Substitutions in a Nanobody Against an ABM Domain-Containing Protein

The target was an ABM domain-containing protein from an unclassified member of the Acidobacteriota, and the sequence studied may be one domain of it. ABM domains take their name from the antibiotic biosynthesis monooxygenases.

Target sequence: MFGRLVTIKLKVNSAGELARINQETIVPLLHEQKGFRDESLYIAPWGSEAIAKSSWDTKEDAEAYDRMCYPKILMALATVIDGKPIVETFEFVGSGFQEAIAKAA

The binder was a nanobody of 121 residues, a single antibody domain that meets its target mainly through three loops, CDR1, CDR2 and CDR3. Residues were numbered sequentially along each chain.

Starting design: QVQLVESGGGLVQAGDSLRLSCAASGLTVDGSELGWFRQAPGREREFVASIDVEPNTPYGTDSVKGRFAISRDNAKNTMYLQMNSLKPEDTAVYYCAALKKLGRGDYTIYWGQGTQVTVSS

Backbone model:
Amino acid sequence: MFGRLVTIKLKVNSAGELARINQETIVPLLHEQKGFRDESLYIAPWGSEAIAKSSWDTKEDAEAYDRMCYPKILMALATVIDGKPIVETFEFVGSGFQEAIAKAA
Amino acid sequence: QVQLVESGGGLVQAGDSLRLSCAASGLTVDGSELGWFRQAPGREREFVASIDVEPNTPYGTDSVKGRFAISRDNAKNTMYLQMNSLKPEDTAVYYCAALKKLGRGDYTIYWGQGTQVTVSS
């Protein structure tokens, strides 16, 4: 499982618009992407920053999303972001849930 | 250096059509995410339409669906916005935008200078 974290600085009074675009445009696009698992949007209390966290089946699926879909999402967000978003990627390390995985099999 | 130059704006009457062009240099429209935005006086710039690389599907806001169509011509390195059944509320400066990929997750948005569209009743 592969993680992607996008840190976004927001233009003044744009948190509501970001949330609307996320729900109406971004989430539907993500559900069309191969290997997409989950997405969460976190907005700072003052509405000045946001973090979008997504999880993917594989690194290859997340890389395909970055190439094929993320530019469309950035275009949709162009009027609410301030500056350039910062993208970071992570591999999930799950040493504490081996029993849960075995039960699901 | 990336440059986007809009053309084709002007003064028209309600019900008329216009086609806007966005000529690009310093990036190729083939393989790029491209979009049109507009800004009416006293309003914030708003999204109008975009066209992605794959599935090469145009996408637009509800207010322009069925009236505006976005397209690209890769041979001319140009994007278009066909605007039909124009209304006075479509009056705005229209901007084209393009993304240039600099790396994984690293994109820069470039904007054109804008072209004025004025629709009289």

The structures were computed models; whether a substitution helped or hurt binding was likewise predicted by calculation and has not been checked by experiment.

In the starting model the nanobody sat on a largely helical face of the target. The middle of the site was nonpolar, formed by target residues Pro71, Leu74, Met75 and Ala78, with Met68 and Tyr70 nearby. Charged target residues surrounded it: Lys59, Glu63, Asp66 and Lys72 on helices, and Lys84 in a loop. From the binder, Leu99, Tyr107 and Ile109 of CDR3 and the framework residues Phe37 and Trp111 covered nonpolar surface. Binder Asp52 (CDR2) paired with target Lys72, while in CDR3 Lys101 paired with Asp66, Arg104 with Glu63 and Asp106 with Lys84. Each design below was compared with the incumbent, the best design up to that point.

1. The first design carried Lys101→Arg in CDR3. The lysine had formed a salt bridge with target Asp66. Predicted affinity was higher than that of the starting design, and the arginine version became the incumbent. Arg101 kept the salt bridge with Asp66, although it also came close to the like charge of target Arg67. The substitution preserved the positive charge that suits Asp66, but the listed contacts do not show why arginine should be the better of the two.

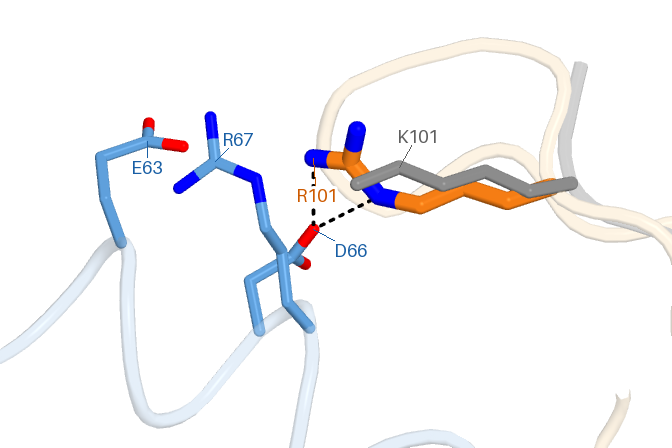
Close-up of Lys101→Arg with target residues Glu63, Asp66 and Arg67; the old side chain is gray, the new one orange and the target's residues blue. These views use one predicted model apiece and draw its polar contacts as dashes; some don't hold up in repeat predictions, and the text doesn't count them.

2. This design combined Tyr59→Thr in CDR2 with Leu99→Phe in CDR3. Tyr59 had hydrogen-bonded to target Thr25 and lain against it, and Leu99 had rested on target Pro71 and Met75. Together the substitutions were predicted to weaken binding greatly, so the incumbent stayed. The model gave no reliable placement for the variant, and new contacts could not be read. The loss cannot be assigned to either substitution.

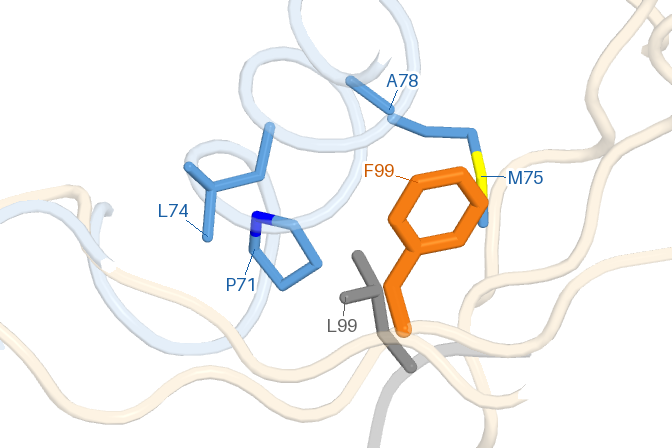
Close-up of Leu99→Phe, the variant laid onto the earlier design's pose, with target residues Pro71, Leu74, Met75 and Ala78.

3. Leu34→Ile changed a CDR1 residue that only grazed target Met75. Predicted affinity was essentially unchanged, and the incumbent was retained. Ile34 made the same marginal contact, while binder Ala97 no longer touched Met75. Leucine and isoleucine are similar in size and equally nonpolar, which probably explains the small effect.

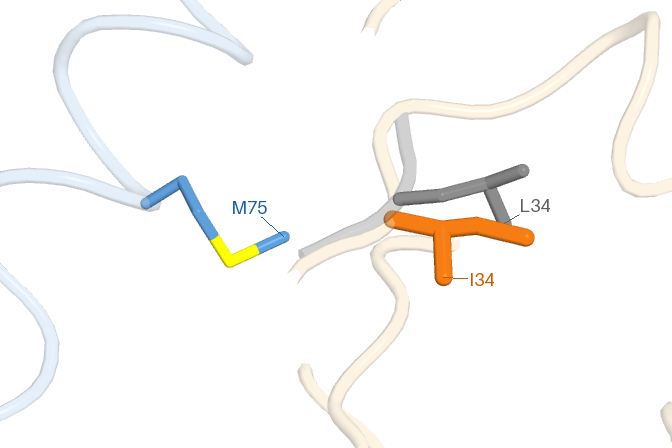
Close-up of Leu34→Ile with target residue Met75.

4. Gly35→Pro in CDR1 was paired with Arg101→Asn in CDR3. Gly35 had touched Met75 only slightly; Arg101 had held the salt bridge with target Asp66, close to Arg67. The pair was computed to be strongly unfavorable, and the incumbent was kept. The binder adopted a different pose in which neither new residue held a lasting contact with the target. Asparagine is neutral and cannot replace arginine's salt bridge, but proline arrived at the same time, so the cause remains open.

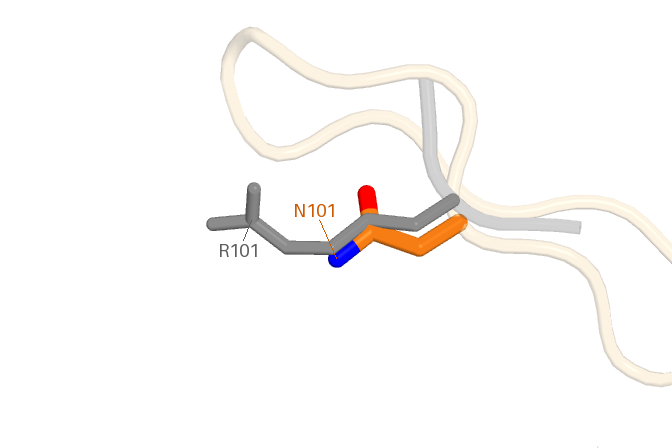
Close-up of Arg101→Asn, the old binder laid onto the new pose, with no target residue close enough to be drawn.

5. Two CDR3 substitutions, Arg104→Asn and Tyr107→Leu, were made together. Arg104 had bridged to target Glu63 and touched Thr89, with the like charge of Lys59 nearby. Tyr107 had covered target Tyr70, Pro71 and Leu74 while its side chain hydrogen-bonded to the backbone of Asp66. The design was predicted to bind far more weakly than the incumbent, which therefore remained. Asn104 made no stable contact. Leu107 still covered the same three residues but lacked the hydrogen bond, and the backbone hydrogen bond from binder Gly105 to Asp66 also disappeared, although Arg101 gained one to the backbone of Asp66. Lost polar contacts may account for the drop, without showing which substitution mattered more.

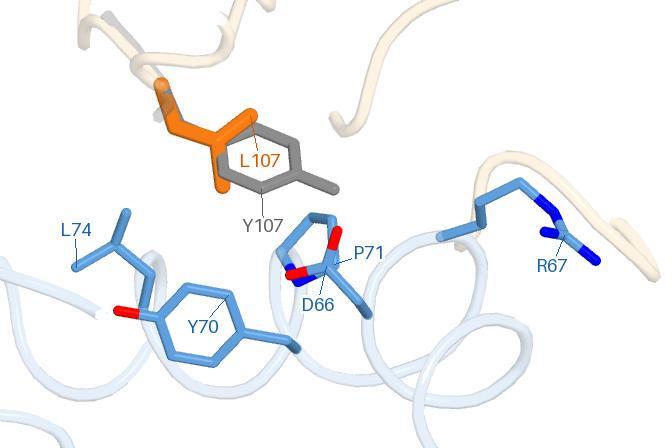
Close-up of Tyr107→Leu with target residues Asp66, Arg67, Tyr70, Pro71 and Leu74.

6. Glu33→Asp shortened an acidic side chain in CDR1 that had lain against target Pro71, Lys72 and Met75. The substitution was predicted to weaken binding by a large margin, and the incumbent stood. No trustworthy pose was obtained, so the contacts offer no explanation. The charge was unchanged; only the length of the side chain differed.

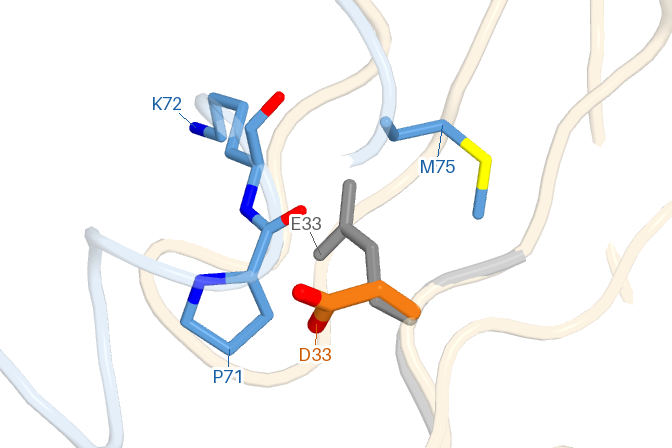
Close-up of Glu33→Asp, the variant laid onto the earlier design's pose, with target residues Pro71, Lys72 and Met75.

7. Arg104→Lys and Ile109→Phe were introduced together in CDR3. Arg104 had bridged to target Glu63, near Lys59, and touched Thr89; Ile109 had rested on Ala78 alone. The combination was computed to be favorable and became the incumbent. Lys104 retained the salt bridge with Glu63 and the nearby like charge of Lys59, but not the contact with Thr89. Phe109 reached Leu74 and Met75 as well as Ala78. Elsewhere, binder Tyr59 exchanged its hydrogen bond to Thr25 for contact with Leu29, and Ala97 lost Met75. The larger aromatic ring plausibly suited this nonpolar surface, but the two substitutions were not separated.

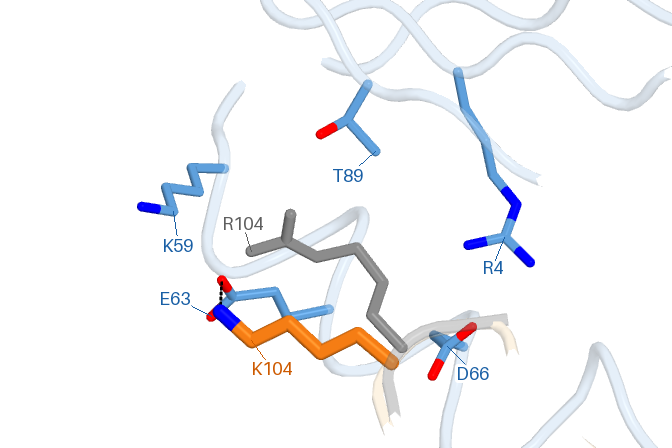
Close-up of Arg104→Lys with target residues Arg4, Lys59, Glu63, Asp66 and Thr89.

8. Asp106→Ile replaced a CDR3 aspartate that had formed a salt bridge with target Lys84. Binding was predicted to be much weaker, leaving the incumbent in place. The binder shifted to another pose, where Ile106 lay against target Ala19, Gln23 and Leu41. Isoleucine carries no charge and could not pair with Lys84, which is a likely contributor to the loss.

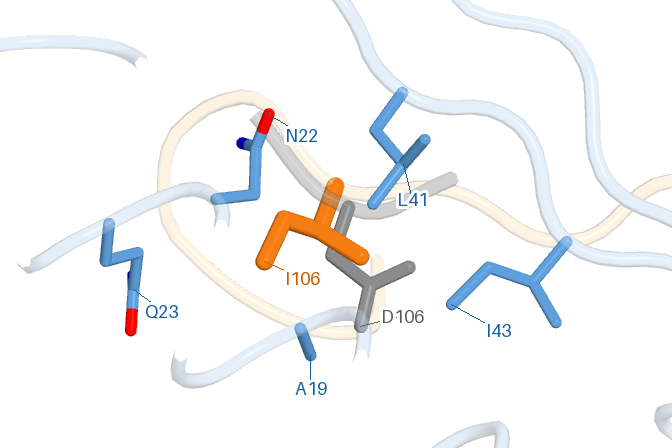
Close-up of Asp106→Ile, the old binder laid onto the new pose, with target residues Ala19, Asn22, Gln23, Leu41 and Ile43.

9. Val53→Ile enlarged a CDR2 side chain that had no lasting contact with the target. The predicted affinity hardly moved, and the incumbent was not replaced. Ile53 just reached target Arg67, while framework residue Phe47 of the binder lost its contact with Met75. One extra carbon at a position with so little contact would be expected to matter little.

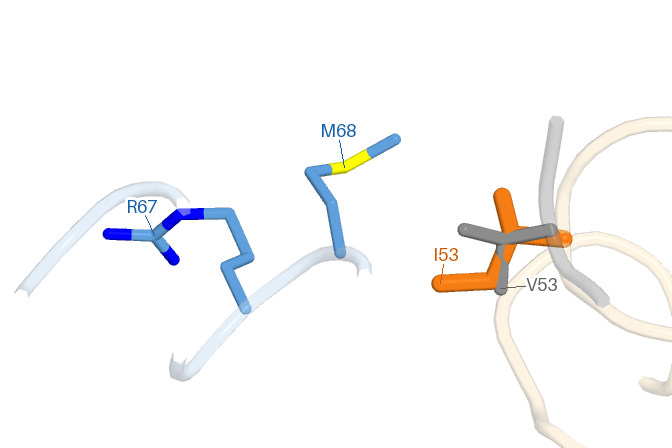
Close-up of Val53→Ile with target residues Arg67 and Met68.

10. This design joined Ser50→Gly in CDR2 to Gly105→Ser in CDR3. Ser50 had rested on target Met75, and the backbone of Gly105 had hydrogen-bonded to Asp66. Predicted affinity was about the same as the incumbent's, so no replacement was made. Gly50 lost its contact. Ser105 kept the backbone hydrogen bond, added hydrogen bonds to target Arg4 and Asp66, and touched Val87; binder Tyr59 no longer reached Leu29. Gains and losses may have offset each other, but the separate effects are unknown.

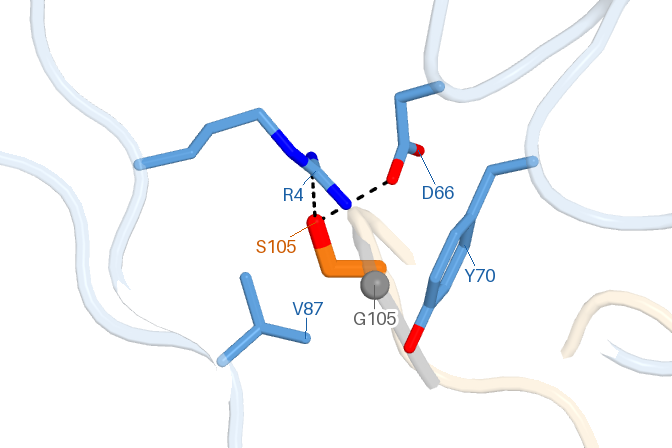
Close-up of Gly105→Ser with target residues Arg4, Asp66, Tyr70 and Val87.

11. Tyr59→Phe removed only a hydroxyl group from a CDR2 side chain. Tyr59 had lain against target Thr25, Leu29 and Lys72 and had hydrogen-bonded to the backbone of Lys72. The substitution was computed to be close to neutral, and the incumbent was retained. Phe59 touched only Thr25. An aromatic ring without the hydroxyl was evidently tolerated in the prediction, which suggests that the lost hydrogen bond contributed little.

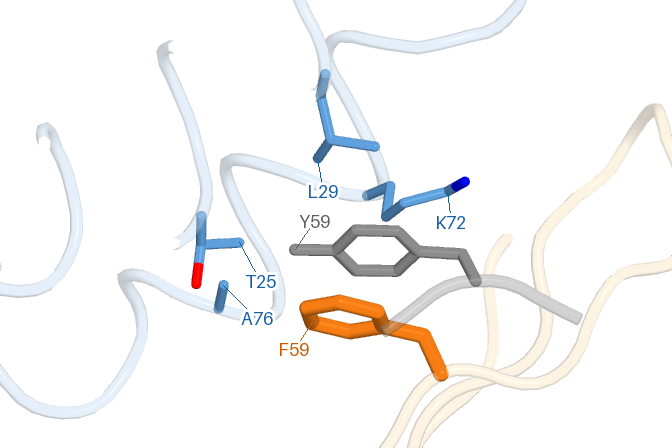
Close-up of Tyr59→Phe with target residues Thr25, Leu29, Lys72 and Ala76.

12. Leu34→Pro returned to the CDR1 position at the edge of target Met75, which the leucine only grazed. It was predicted to strengthen binding, and the proline version became the incumbent. Pro34 made the same slight contact. Binder Val53 gained contact with Pro71, whereas Glu33 lost all of its contacts with Pro71, Lys72 and Met75. These changes do not clearly explain the improvement.

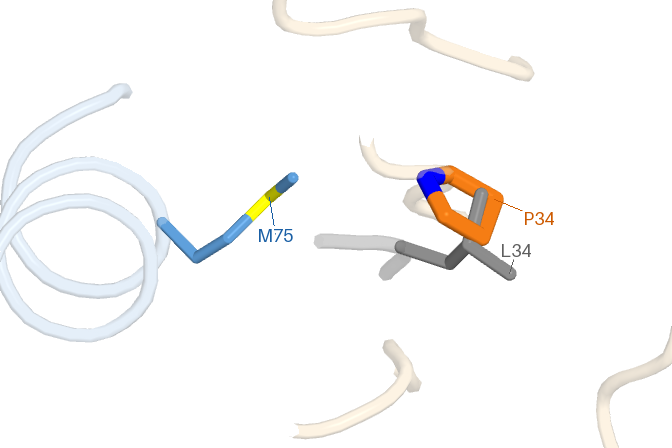
Close-up of Leu34→Pro with target residue Met75.

13. Tyr59→Val in CDR2 was combined with Gly105→Ser in CDR3. Tyr59 now lay against target Lys72, and Gly105 supplied the backbone hydrogen bond to Asp66. Predicted affinity was far lower, and the incumbent stayed. Ser105 formed the same contacts as in design 10. Val59 touched Thr25 and Ala76 instead of Lys72, binder Asp52 lost both its salt bridge and its packing with Lys72, and Ser50 lost Met75; Glu33 regained Pro71. The weakened hold on Lys72 may have contributed, though the pair was not separated.

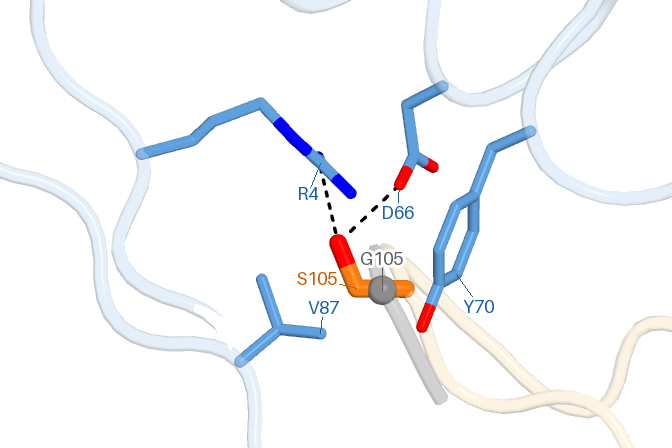
Close-up of Gly105→Ser with target residues Arg4, Asp66, Tyr70 and Val87.

14. Leu99→Tyr was tested alone in CDR3, where the leucine had covered target Pro71, Leu74 and Met75. It was computed to be strongly unfavorable, and the incumbent held. Tyr99 kept Leu74 and Met75 and hydrogen-bonded to the backbone of Leu74, but it lost Pro71. Binder Ser50 and Val53 also lost their contacts with Met75 and Met68, respectively. The larger, more polar side chain probably fitted this nonpolar surface less well.

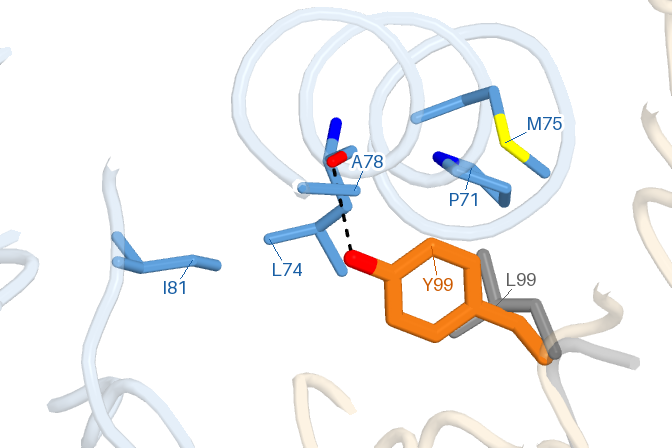
Close-up of Leu99→Tyr with target residues Pro71, Leu74, Met75, Ala78 and Ile81.

15. Gly35→Phe placed a large aromatic side chain at a CDR1 position that had only brushed target Met75. Binding was predicted to be greatly weakened, and the incumbent was unchanged. No dependable pose emerged. Glycine has no side chain, so the added bulk is a plausible reason, though no contacts were available to support it.

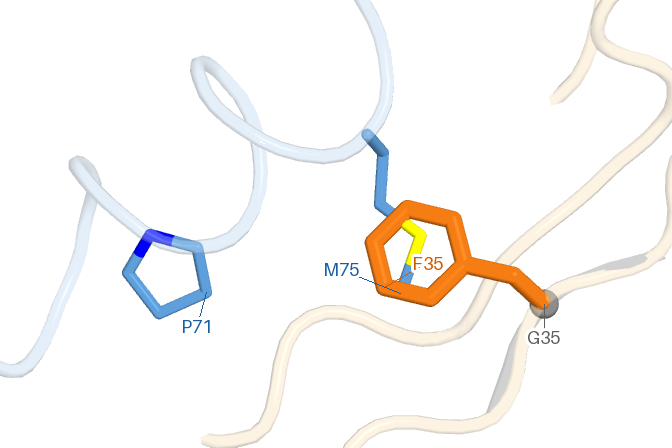
Close-up of Gly35→Phe, the variant laid onto the earlier design's pose, with target residues Pro71 and Met75.

16. Tyr59→Glu in CDR2 accompanied Asp106→Gln in CDR3. Tyr59 had lain against target Lys72, and Asp106 had formed the salt bridge with Lys84. The predicted affinity fell sharply, and the incumbent remained. In a different pose, Glu59 bridged to target Lys53 and lay against Phe90 and Phe92, while Gln106 found no lasting partner. Glutamine is neutral and could not restore the salt bridge with Lys84, but the contribution of each substitution is unresolved.

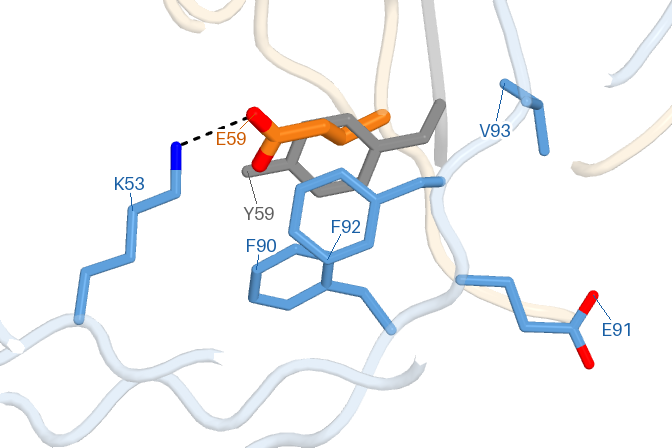
Close-up of Tyr59→Glu, the old binder laid onto the new pose, with target residues Lys53, Phe90, Glu91, Phe92 and Val93.

17. Two CDR2 substitutions, Asp52→Trp and Tyr59→Glu, were made at once. Both old residues had touched target Lys72, and Asp52 had also formed a salt bridge with it. Together they were predicted to weaken binding severely, so the incumbent was kept. Trp52 still lay against Lys72 but, being uncharged, could not form the salt bridge; Glu59 made no stable contact. Binder Ser50 lost Met75, and Val53 lost Met68 and Pro71, while Glu33 gained Pro71. The lost charge pairing may have mattered, but the effects were not isolated.

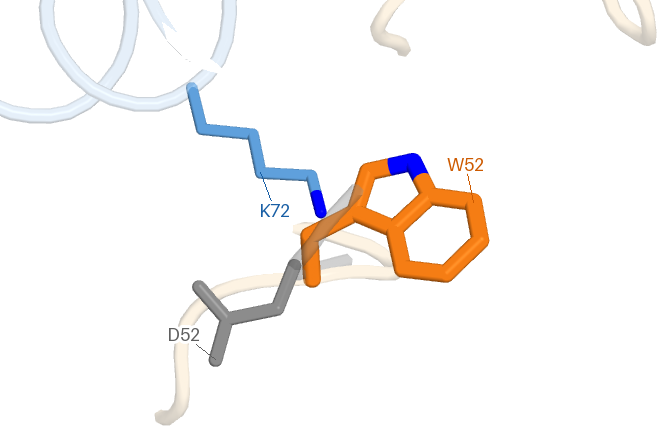
Close-up of Asp52→Trp, the old binder laid onto the new pose, with target residue Lys72.

18. Leu99→Glu placed a negative charge in CDR3 where the leucine had covered target Pro71, Leu74 and Met75. The design was computed to be far less favorable than the incumbent, which was kept. The variant had no reliable pose. A charged side chain is poorly matched to these nonpolar neighbors, which is the likely reason.

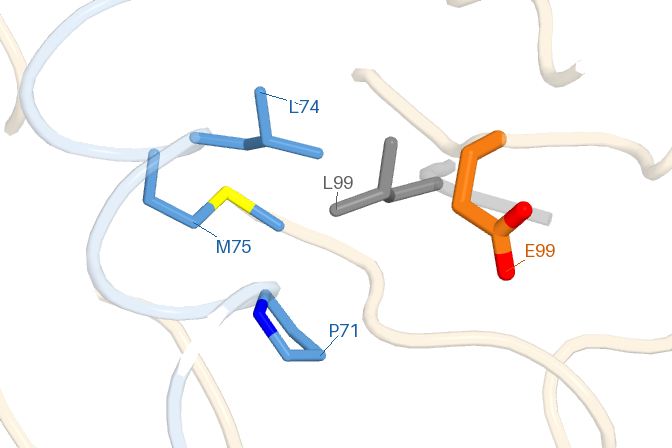
Close-up of Leu99→Glu, the variant laid onto the earlier design's pose, with target residues Pro71, Leu74 and Met75.

The best design overall was the one established by Leu34→Pro. It differed from the start by that substitution and by Lys101→Arg, Arg104→Lys and Ile109→Phe, and its predicted affinity was far higher than that of the starting design.

Final design: QVQLVESGGGLVQAGDSLRLSCAASGLTVDGSEPGWFRQAPGREREFVASIDVEPNTPYGTDSVKGRFAISRDNAKNTMYLQMNSLKPEDTAVYYCAALKRLGKGDYTFYWGQGTQVTVSS

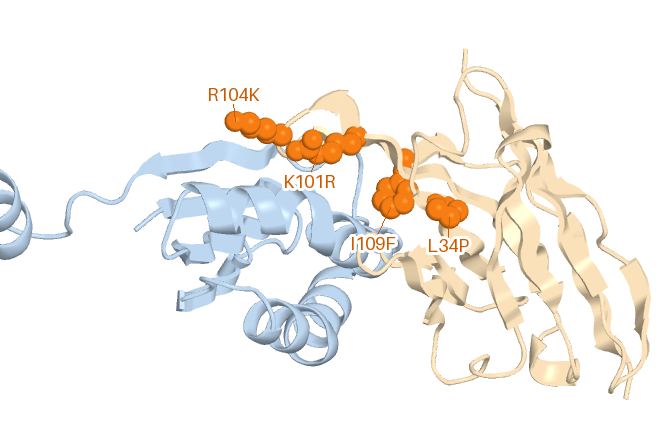
The whole final complex, with the target in pale blue, the binder in pale orange and the side chains that differ from the start as orange spheres.

What this target wants from a binder

The predictions favor a nonpolar center framed by matched charges. At binder position 99, leucine suited target Pro71, Leu74 and Met75; tyrosine and glutamate each failed alone in the predictions, and phenylalanine failed alongside another substitution. At 109, phenylalanine covered more of Leu74, Met75 and Ala78 than isoleucine did, although its benefit was not separated from that of Lys104. Tyr107 combined nonpolar contact with a hydrogen bond to the backbone of Asp66, and its replacement by leucine was tested only in a pair.

Around that center, the predictions favor a positive side chain at 101 for Asp66, with arginine ahead of lysine, and a positive one at 104 for Glu63. An acid is favored at 106 for Lys84: isoleucine there was predicted to be much worse by itself. Asp52 appears useful for Lys72, but it was replaced only together with Tyr59. At 59 an aromatic side chain is the safer choice, since phenylalanine was nearly neutral, whereas threonine, valine and glutamate appeared only in unfavorable pairs.

In CDR1, the predictions favor proline at 34 and glycine at 35, where a bulky phenylalanine was strongly unfavorable. Glutamate is best kept at 33, since aspartate was predicted to be much worse, even though the final model shows no contact from Glu33. That result and the gain from Pro34 remain unexplained by contacts. The main things to avoid are charge or added bulk at 99, bulk at 35, and loss of the acid at 106.